Redesigning a nanobody against thioredoxin

The target is thioredoxin from Alphaproteobacteria: MSVTVTDATFQRDVLASQKPVLVDFFTEWCAPCKPLAVSLDELSGEIGDKITIVKVNAEASPNATNKYGVRGFPTMLIFKGGEVAASRSGAMPKNKIREWIEQSI

The starting nanobody, numbered sequentially along its chain, is: QVKLQESGGGLVQPGESLTLSCAVSVRISSFYIMGWYRQAPGKQREMVASISKSGSTEYLDSVKGRFTVSRDNTKNTVKLQMNSLKPEDTAIYYCNAPRSGPNTVFAYWGQGTQVTVSS

This is the structural model for those sequences.
């Protein structure tokens, strides 16, 4: 179950987190974002002890989106210790997401 | 390169009207949806109005009946008619258009135009 993070909560929920955080940047009009979000919700229940999975609505939260140069959607960033550790753009299957997470944390 | 340019902002009194215009550097018929967003200081950016390729519109509840979005494929523009303006409508207004790519959708935003409704 993935929490939506905003510009107001990004520091607390992403940058200050003690665990790695995967941030899914999405928009409401992004069709390929929808199946990715489903896969990430499932992964959150399966590997949530190893990584926190959150999402950011780029329409509502332009500051975080612009700060990390996100122009295409979906885009996933993995944060470790408040810094970007990995980046992936575009939708991909759930098993590929899991492999990518495991390689990045 | 897709370029969006907003115009028509300004300072007005409550109850007055403004028309915002978004000029687009490519055929707007290539976008399945275009929209107007606004951001007031200290607030999240919010969708104000959208218009699909087929002409279907959606509005933020607080602007329904006062704002009208339209598109002109011939002039390559999207407009926002804002009537009965209120101080709470004060914000920077942005035009937005998405474009599809392989497994991704890219966001194109204008730089914004300021609307200020004095209190």

All structures and outcomes described here are predictions from a structural model, plausible but not verified by measurement.

Round 1. Pro98Asp and Ala107Tyr, both in the nanobody's CDR3, come out behind the starting design in the prediction. Originally, Pro98 rests against target Trp29, while Ala107 touches target Phe73 and shares a backbone hydrogen bond with target Arg71. The variant cannot be placed reliably on the target. A charge beside an aromatic ring or a bulky group replacing a methyl could each be responsible. The starting design remains the reference, the best so far.

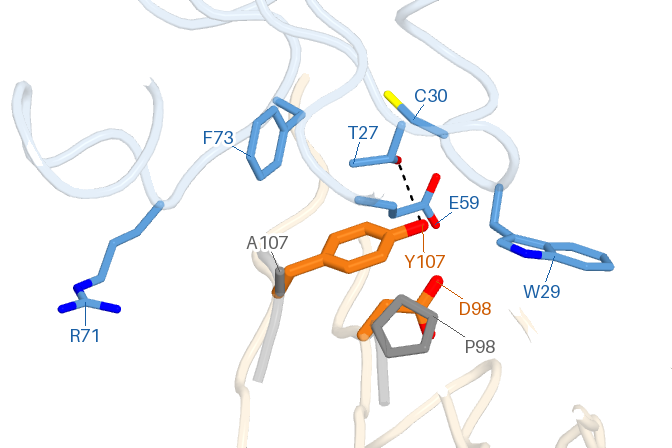
Pro98Asp and Ala107Tyr, with old side chains in gray, new ones in orange, and target residues including Trp29, Arg71 and Phe73 in blue. Dashes in these pictures mark polar contacts in a single prediction; the text counts only contacts that most of the models share.

Round 2. Tyr32Ile in CDR1 and Phe106Ser in CDR3 give a large predicted loss. Tyr32 has no consistent target partner in this reference, whereas Phe106 lies against target Gly72. Glycine leaves its backbone open to a flat ring, which serine cannot supply. That may explain the loss, but the variant's placement is uncertain and the two effects cannot be separated. Neither substitution is kept.

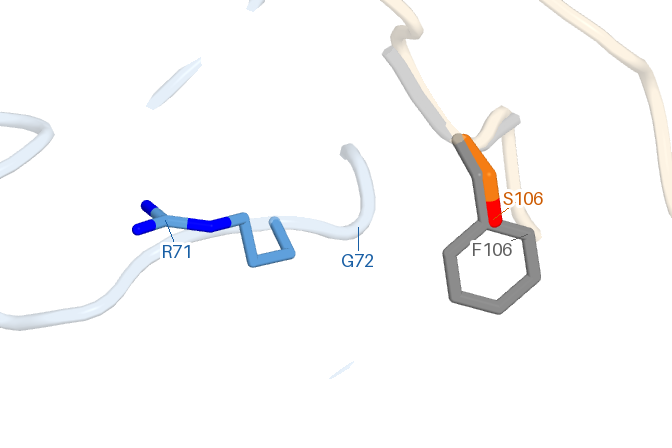
Phe106Ser beside target Arg71 and Gly72.

Round 3. With Thr104Ile and Phe106Trp in CDR3, the modelled interface improves. Thr104 meets only Phe73 on the target, but isoleucine also reaches Gly72, Ser89 and Gly90. Tryptophan keeps the contact with target Gly72 and extends to Arg71. Both larger side chains probably cover more of this glycine-rich surface, although their individual contributions are unknown. The pair becomes part of the reference.

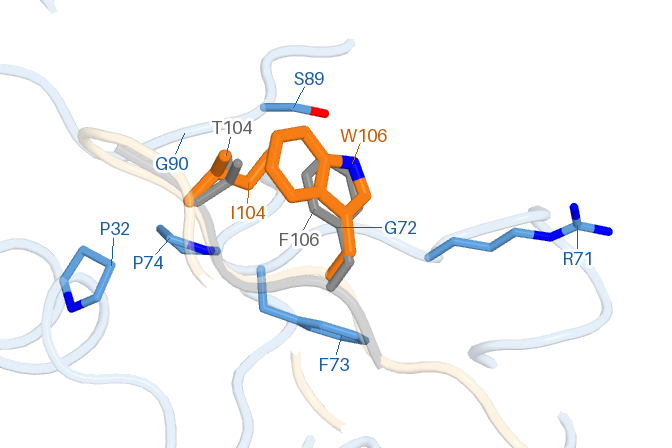
Thr104Ile and Phe106Trp with target residues including Arg71, Gly72, Phe73, Ser89 and Gly90.

Round 4. Ala107Ser in CDR3 makes the modelled interaction much stronger. Like alanine, serine touches target Phe73 and forms a backbone hydrogen bond with target Arg71. Elsewhere, framework Tyr37 loses its hydrogen bond to target Glu59. The added hydroxyl appears small enough to leave the backbone pairing undisturbed, but the contacts do not explain the gain. Ser107 is carried forward.

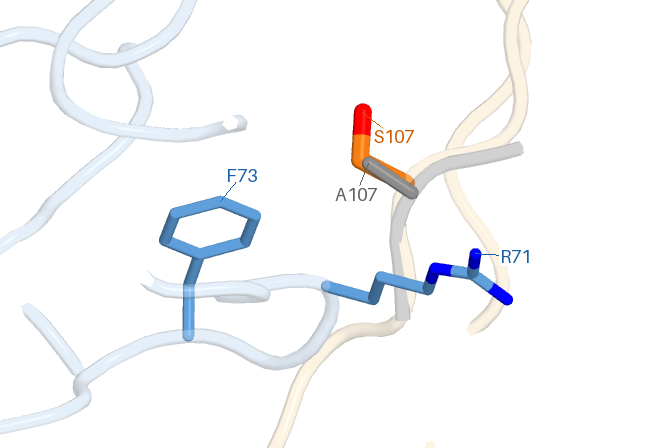
Ala107Ser next to target Arg71 and Phe73.

Round 5. The CDR1 substitutions Tyr32Phe and Ile33Arg bring a predicted gain. In the current reference both positions lie against target Trp29, and both still do afterward. Phenylalanine keeps the ring while shedding a hydroxyl, and arginine offers a flat, positively charged group of the kind that can associate with a tryptophan face. Such a cation-pi interaction is only an inference, and either substitution could supply the benefit. Both enter the reference.

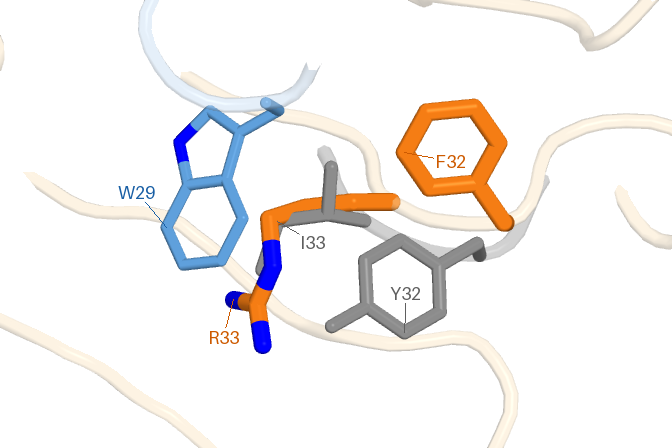
Tyr32Phe and Ile33Arg alongside target Trp29.

Round 6. Glu58Asp in CDR2 leaves the prediction essentially unchanged. The nanobody's glutamate only grazes target Trp29, as does the aspartate. Shortening a side chain while preserving its charge seems to matter little at the rim of the interface. The reference keeps Glu58.

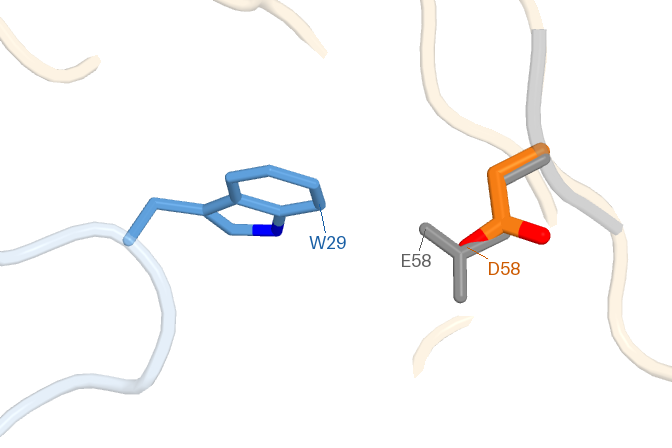
Glu58Asp shown with target Trp29.

Round 7. When Val105Tyr is made in CDR3, the modelled interface deteriorates sharply. Valine nestles against target Cys30 and Pro32, and its backbone hydrogen bonds to that of target Phe73. With tyrosine, no dependable arrangement of the complex emerges. A site suited to a short, branched side chain probably cannot admit a phenol ring while keeping the backbones together. Val105 stays.

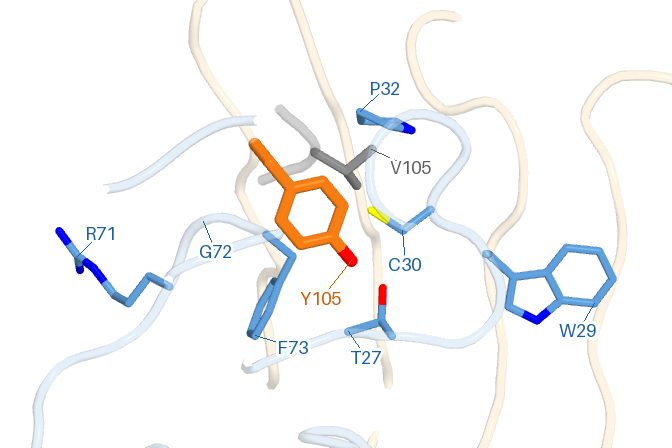
Val105Tyr, superimposed on the reference pose, among target residues including Trp29, Cys30, Pro32 and Phe73.

Round 8. Arg33Phe in CDR1 is expected to hurt considerably. Phenylalanine still contacts target Trp29, but framework Arg45 no longer rests against target Ala60. Since this is a single substitution, it suggests that touching Trp29 is not enough, and that arginine's charge or flexible reach offers something a rigid, neutral ring lacks. The reference is unchanged.

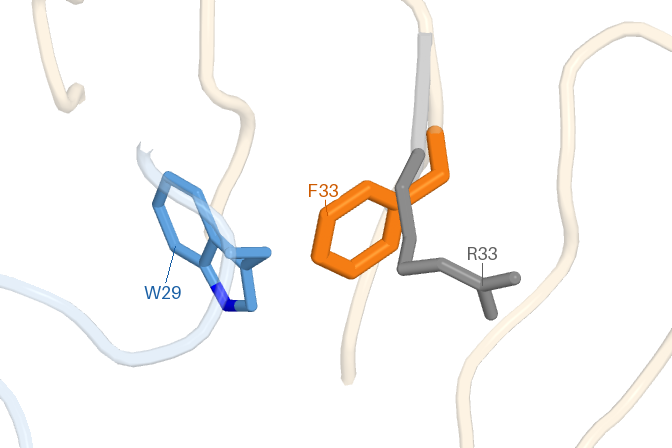
Arg33Phe beside target Trp29.

Round 9. Together, Asn103Tyr and Val105Thr in CDR3 come out far behind in the prediction. The nanobody shifts, and both positions lose their backbone hydrogen bonds, to target Ala91 and Phe73 respectively, leaving only glancing contacts. Framework Gln44 also leaves target Thr6, and framework Arg45 loses its hydrogen bonds to target Glu59 and Ala60. Threonine resembles valine in shape but brings a hydroxyl to a nonpolar site, while tyrosine adds bulk, so either might unseat the loop. Both are discarded.

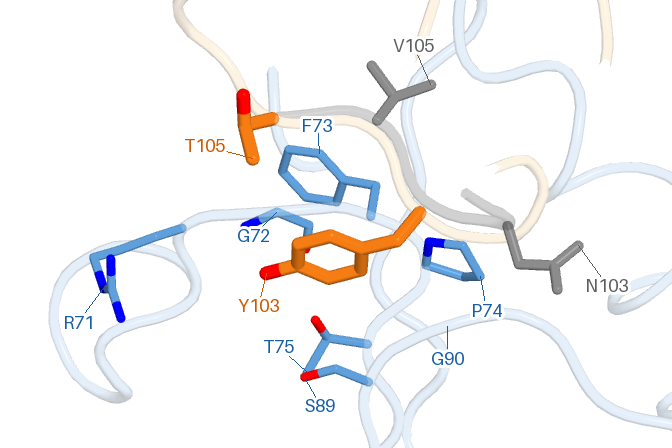
Asn103Tyr and Val105Thr with target residues including Arg71, Gly72, Phe73, Pro74 and Gly90.

Round 10. Combining Arg33Lys in CDR1 with Ser107Phe in CDR3 makes the modelled interaction much weaker. Lysine stays against target Trp29. Phenylalanine preserves serine's contacts with target Arg71 and Phe73 and adds Thr27 and Trp29. However, framework Gln44 parts from target Thr6, and the hydrogen bonds from framework Arg45 to target Glu59 and Ala60 disappear. The ring may gain local contacts at the expense of the overall fit, though lysine could share the blame. Neither is retained.

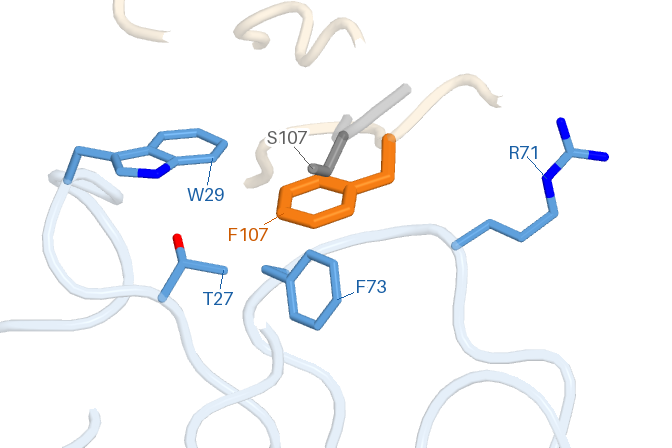
Ser107Phe among target Thr27, Trp29, Arg71 and Phe73.

Round 11. Arg33Leu in CDR1, paired with Glu58Tyr in CDR2, produces a large predicted loss. Leucine maintains contact with target Trp29, whereas tyrosine gives up even the light touch that glutamate has there. In the framework, Tyr37 gains a hydrogen bond to target Trp29 and Gln44 loses target Thr6. The new bond evidently does not offset the other changes, which include the removal of two charges. The reference stands.

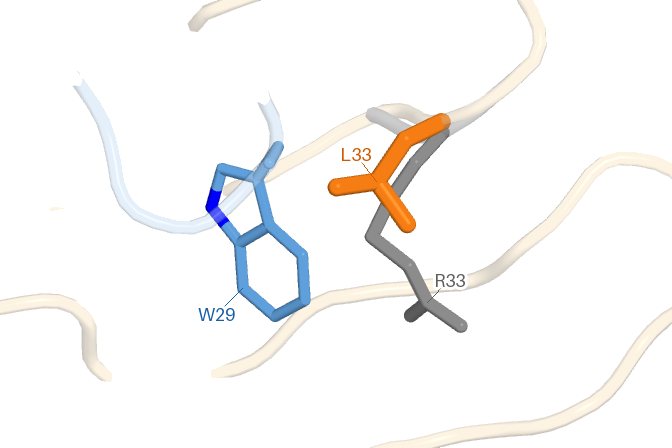
The Arg33Leu substitution of this pair, next to target Trp29.

Round 12. Arg33Leu alone comes out behind the reference in the prediction. Leucine again lies against target Trp29, but framework Gln44 and Arg45 lose their packing against target Thr6 and Ala60, respectively. As with phenylalanine, a purely hydrophobic side chain seems a poor replacement for arginine. The loss is milder than in round 11, suggesting that Glu58Tyr adds a cost there. Arg33 is kept.

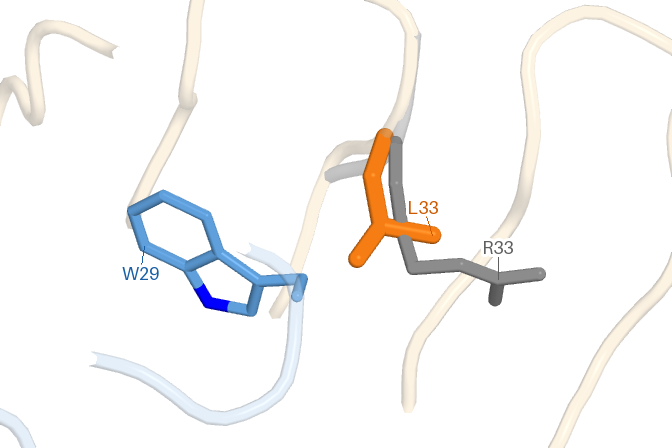
Arg33Leu as a single substitution, with target Trp29.

Round 13. Val105Phe in CDR3 is expected to hurt badly. The model finds no reliable placement, so valine's contacts with target Cys30, Pro32 and Phe73 have no clear counterpart. Phenylalanine lacks tyrosine's hydroxyl yet fares similarly, which points to the size and shape of the ring as the shared problem. The reference retains valine.

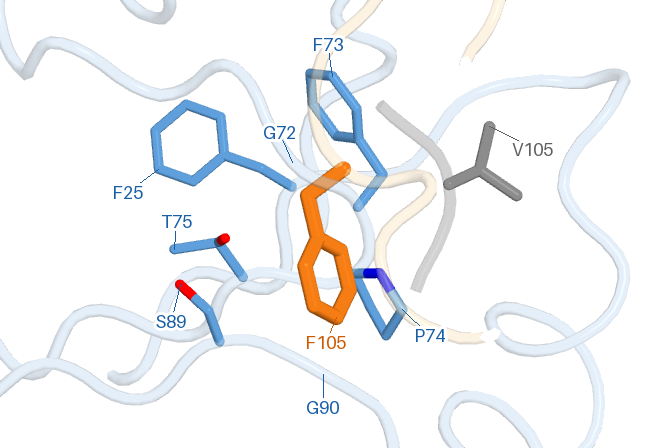
Val105Phe, overlaid on the reference pose, with target residues including Phe25, Gly72, Phe73 and Pro74.

Round 14. With Phe32Asn in CDR1 and Ile104Met in CDR3, the modelled interface deteriorates. The small, polar asparagine loses the ring's contact with target Trp29. Ile104 touches target Gly72, Phe73 and Gly90 in this reference, and methionine keeps these while adding Ser89. Nanobody Asn103 also gains a contact with target Gly90 and a further hydrogen bond to the backbone of target Ala91. Lost aromatic packing may outweigh these additions, although methionine's flexibility could also be costly. The pair is set aside.

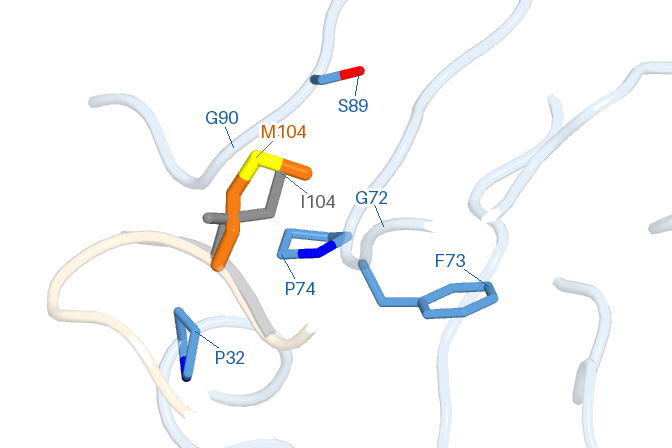
Ile104Met near target residues including Gly72, Phe73, Ser89 and Gly90.

Round 15. Arg33Tyr in CDR1 and Ile104Leu in CDR3 fall far behind in the prediction. Tyrosine still meets target Trp29, leucine adds target Ser89 to isoleucine's partners, and nanobody Asn103 gains a hydrogen bond to the backbone of target Ala91. These contacts do not account for the loss. It resembles the result of an aromatic ring at position 33 in round 8, but leucine's different branching may contribute. Neither substitution is adopted.

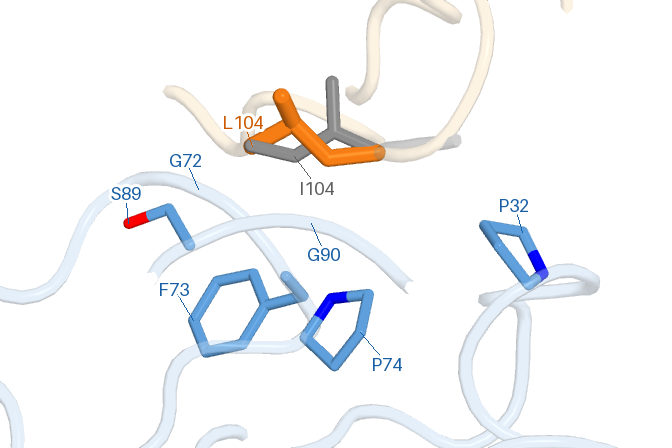
Ile104Leu with target residues including Gly72, Phe73, Ser89 and Gly90.

Round 16. Ile104Phe in CDR3 leaves the modelled interaction far weaker. The ring touches target Gly72, Phe73 and Gly90, as isoleucine does, and also Ser89, so the contacts alone offer no explanation. A rigid ring may simply fit this surface less well than a compact, branched side chain. Ile104 remains.

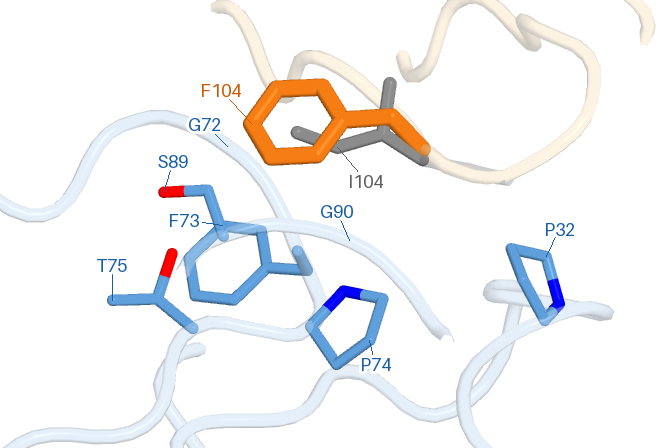
Ile104Phe amid target residues including Gly72, Phe73, Pro74, Ser89 and Gly90.

The best design overall is the reference established in round 5, which carries Tyr32Phe, Ile33Arg, Thr104Ile, Phe106Trp and Ala107Ser. It comes out far ahead of the starting nanobody in the prediction, and its interface is modelled with confidence.

Its sequence is: QVKLQESGGGLVQPGESLTLSCAVSVRISSFFRMGWYRQAPGKQREMVASISKSGSTEYLDSVKGRFTVSRDNTKNTVKLQMNSLKPEDTAIYYCNAPRSGPNIVWSYWGQGTQVTVSS

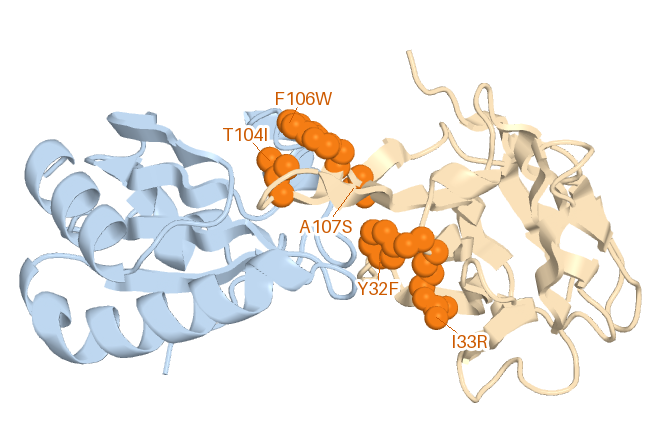
The whole final complex, with thioredoxin in pale blue, the nanobody in pale orange and the side chains that differ from the start as orange spheres.

Against this thioredoxin, the predictions favor a CDR3 whose backbone pairs with the target's, from nanobody positions 103, 105 and 107 to target Ala91, Phe73 and Arg71. Along that stretch they favor a compact, nonpolar valine at 105, against target Cys30 and Pro32, and a small serine at 107, the only substitution shown to help on its own. Branched isoleucine at 104 and broad tryptophan at 106 are favored as a pair, covering the surface around target Gly72 and Gly90.

At target Trp29, the preferred partners are an aromatic ring at nanobody position 32 and arginine at 33. The framework completes the modelled interface: Tyr37 hydrogen bonds to target Glu59 in the final design, Trp109 lies against the same residue, and Gln44 and Arg45 engage the target patch formed by Thr6, Glu59, Ala60 and Pro62. These framework positions are never varied, so their preferences remain untested.

The predictions argue against aromatic rings at nanobody positions 104 and 105, and against leucine or phenylalanine in place of Arg33. Large rings at 107 also look unfavorable, though they appear only in paired substitutions. Extra local contacts are a poor guide by themselves, since several variants gain them and still fall behind, sometimes while losing framework contacts elsewhere.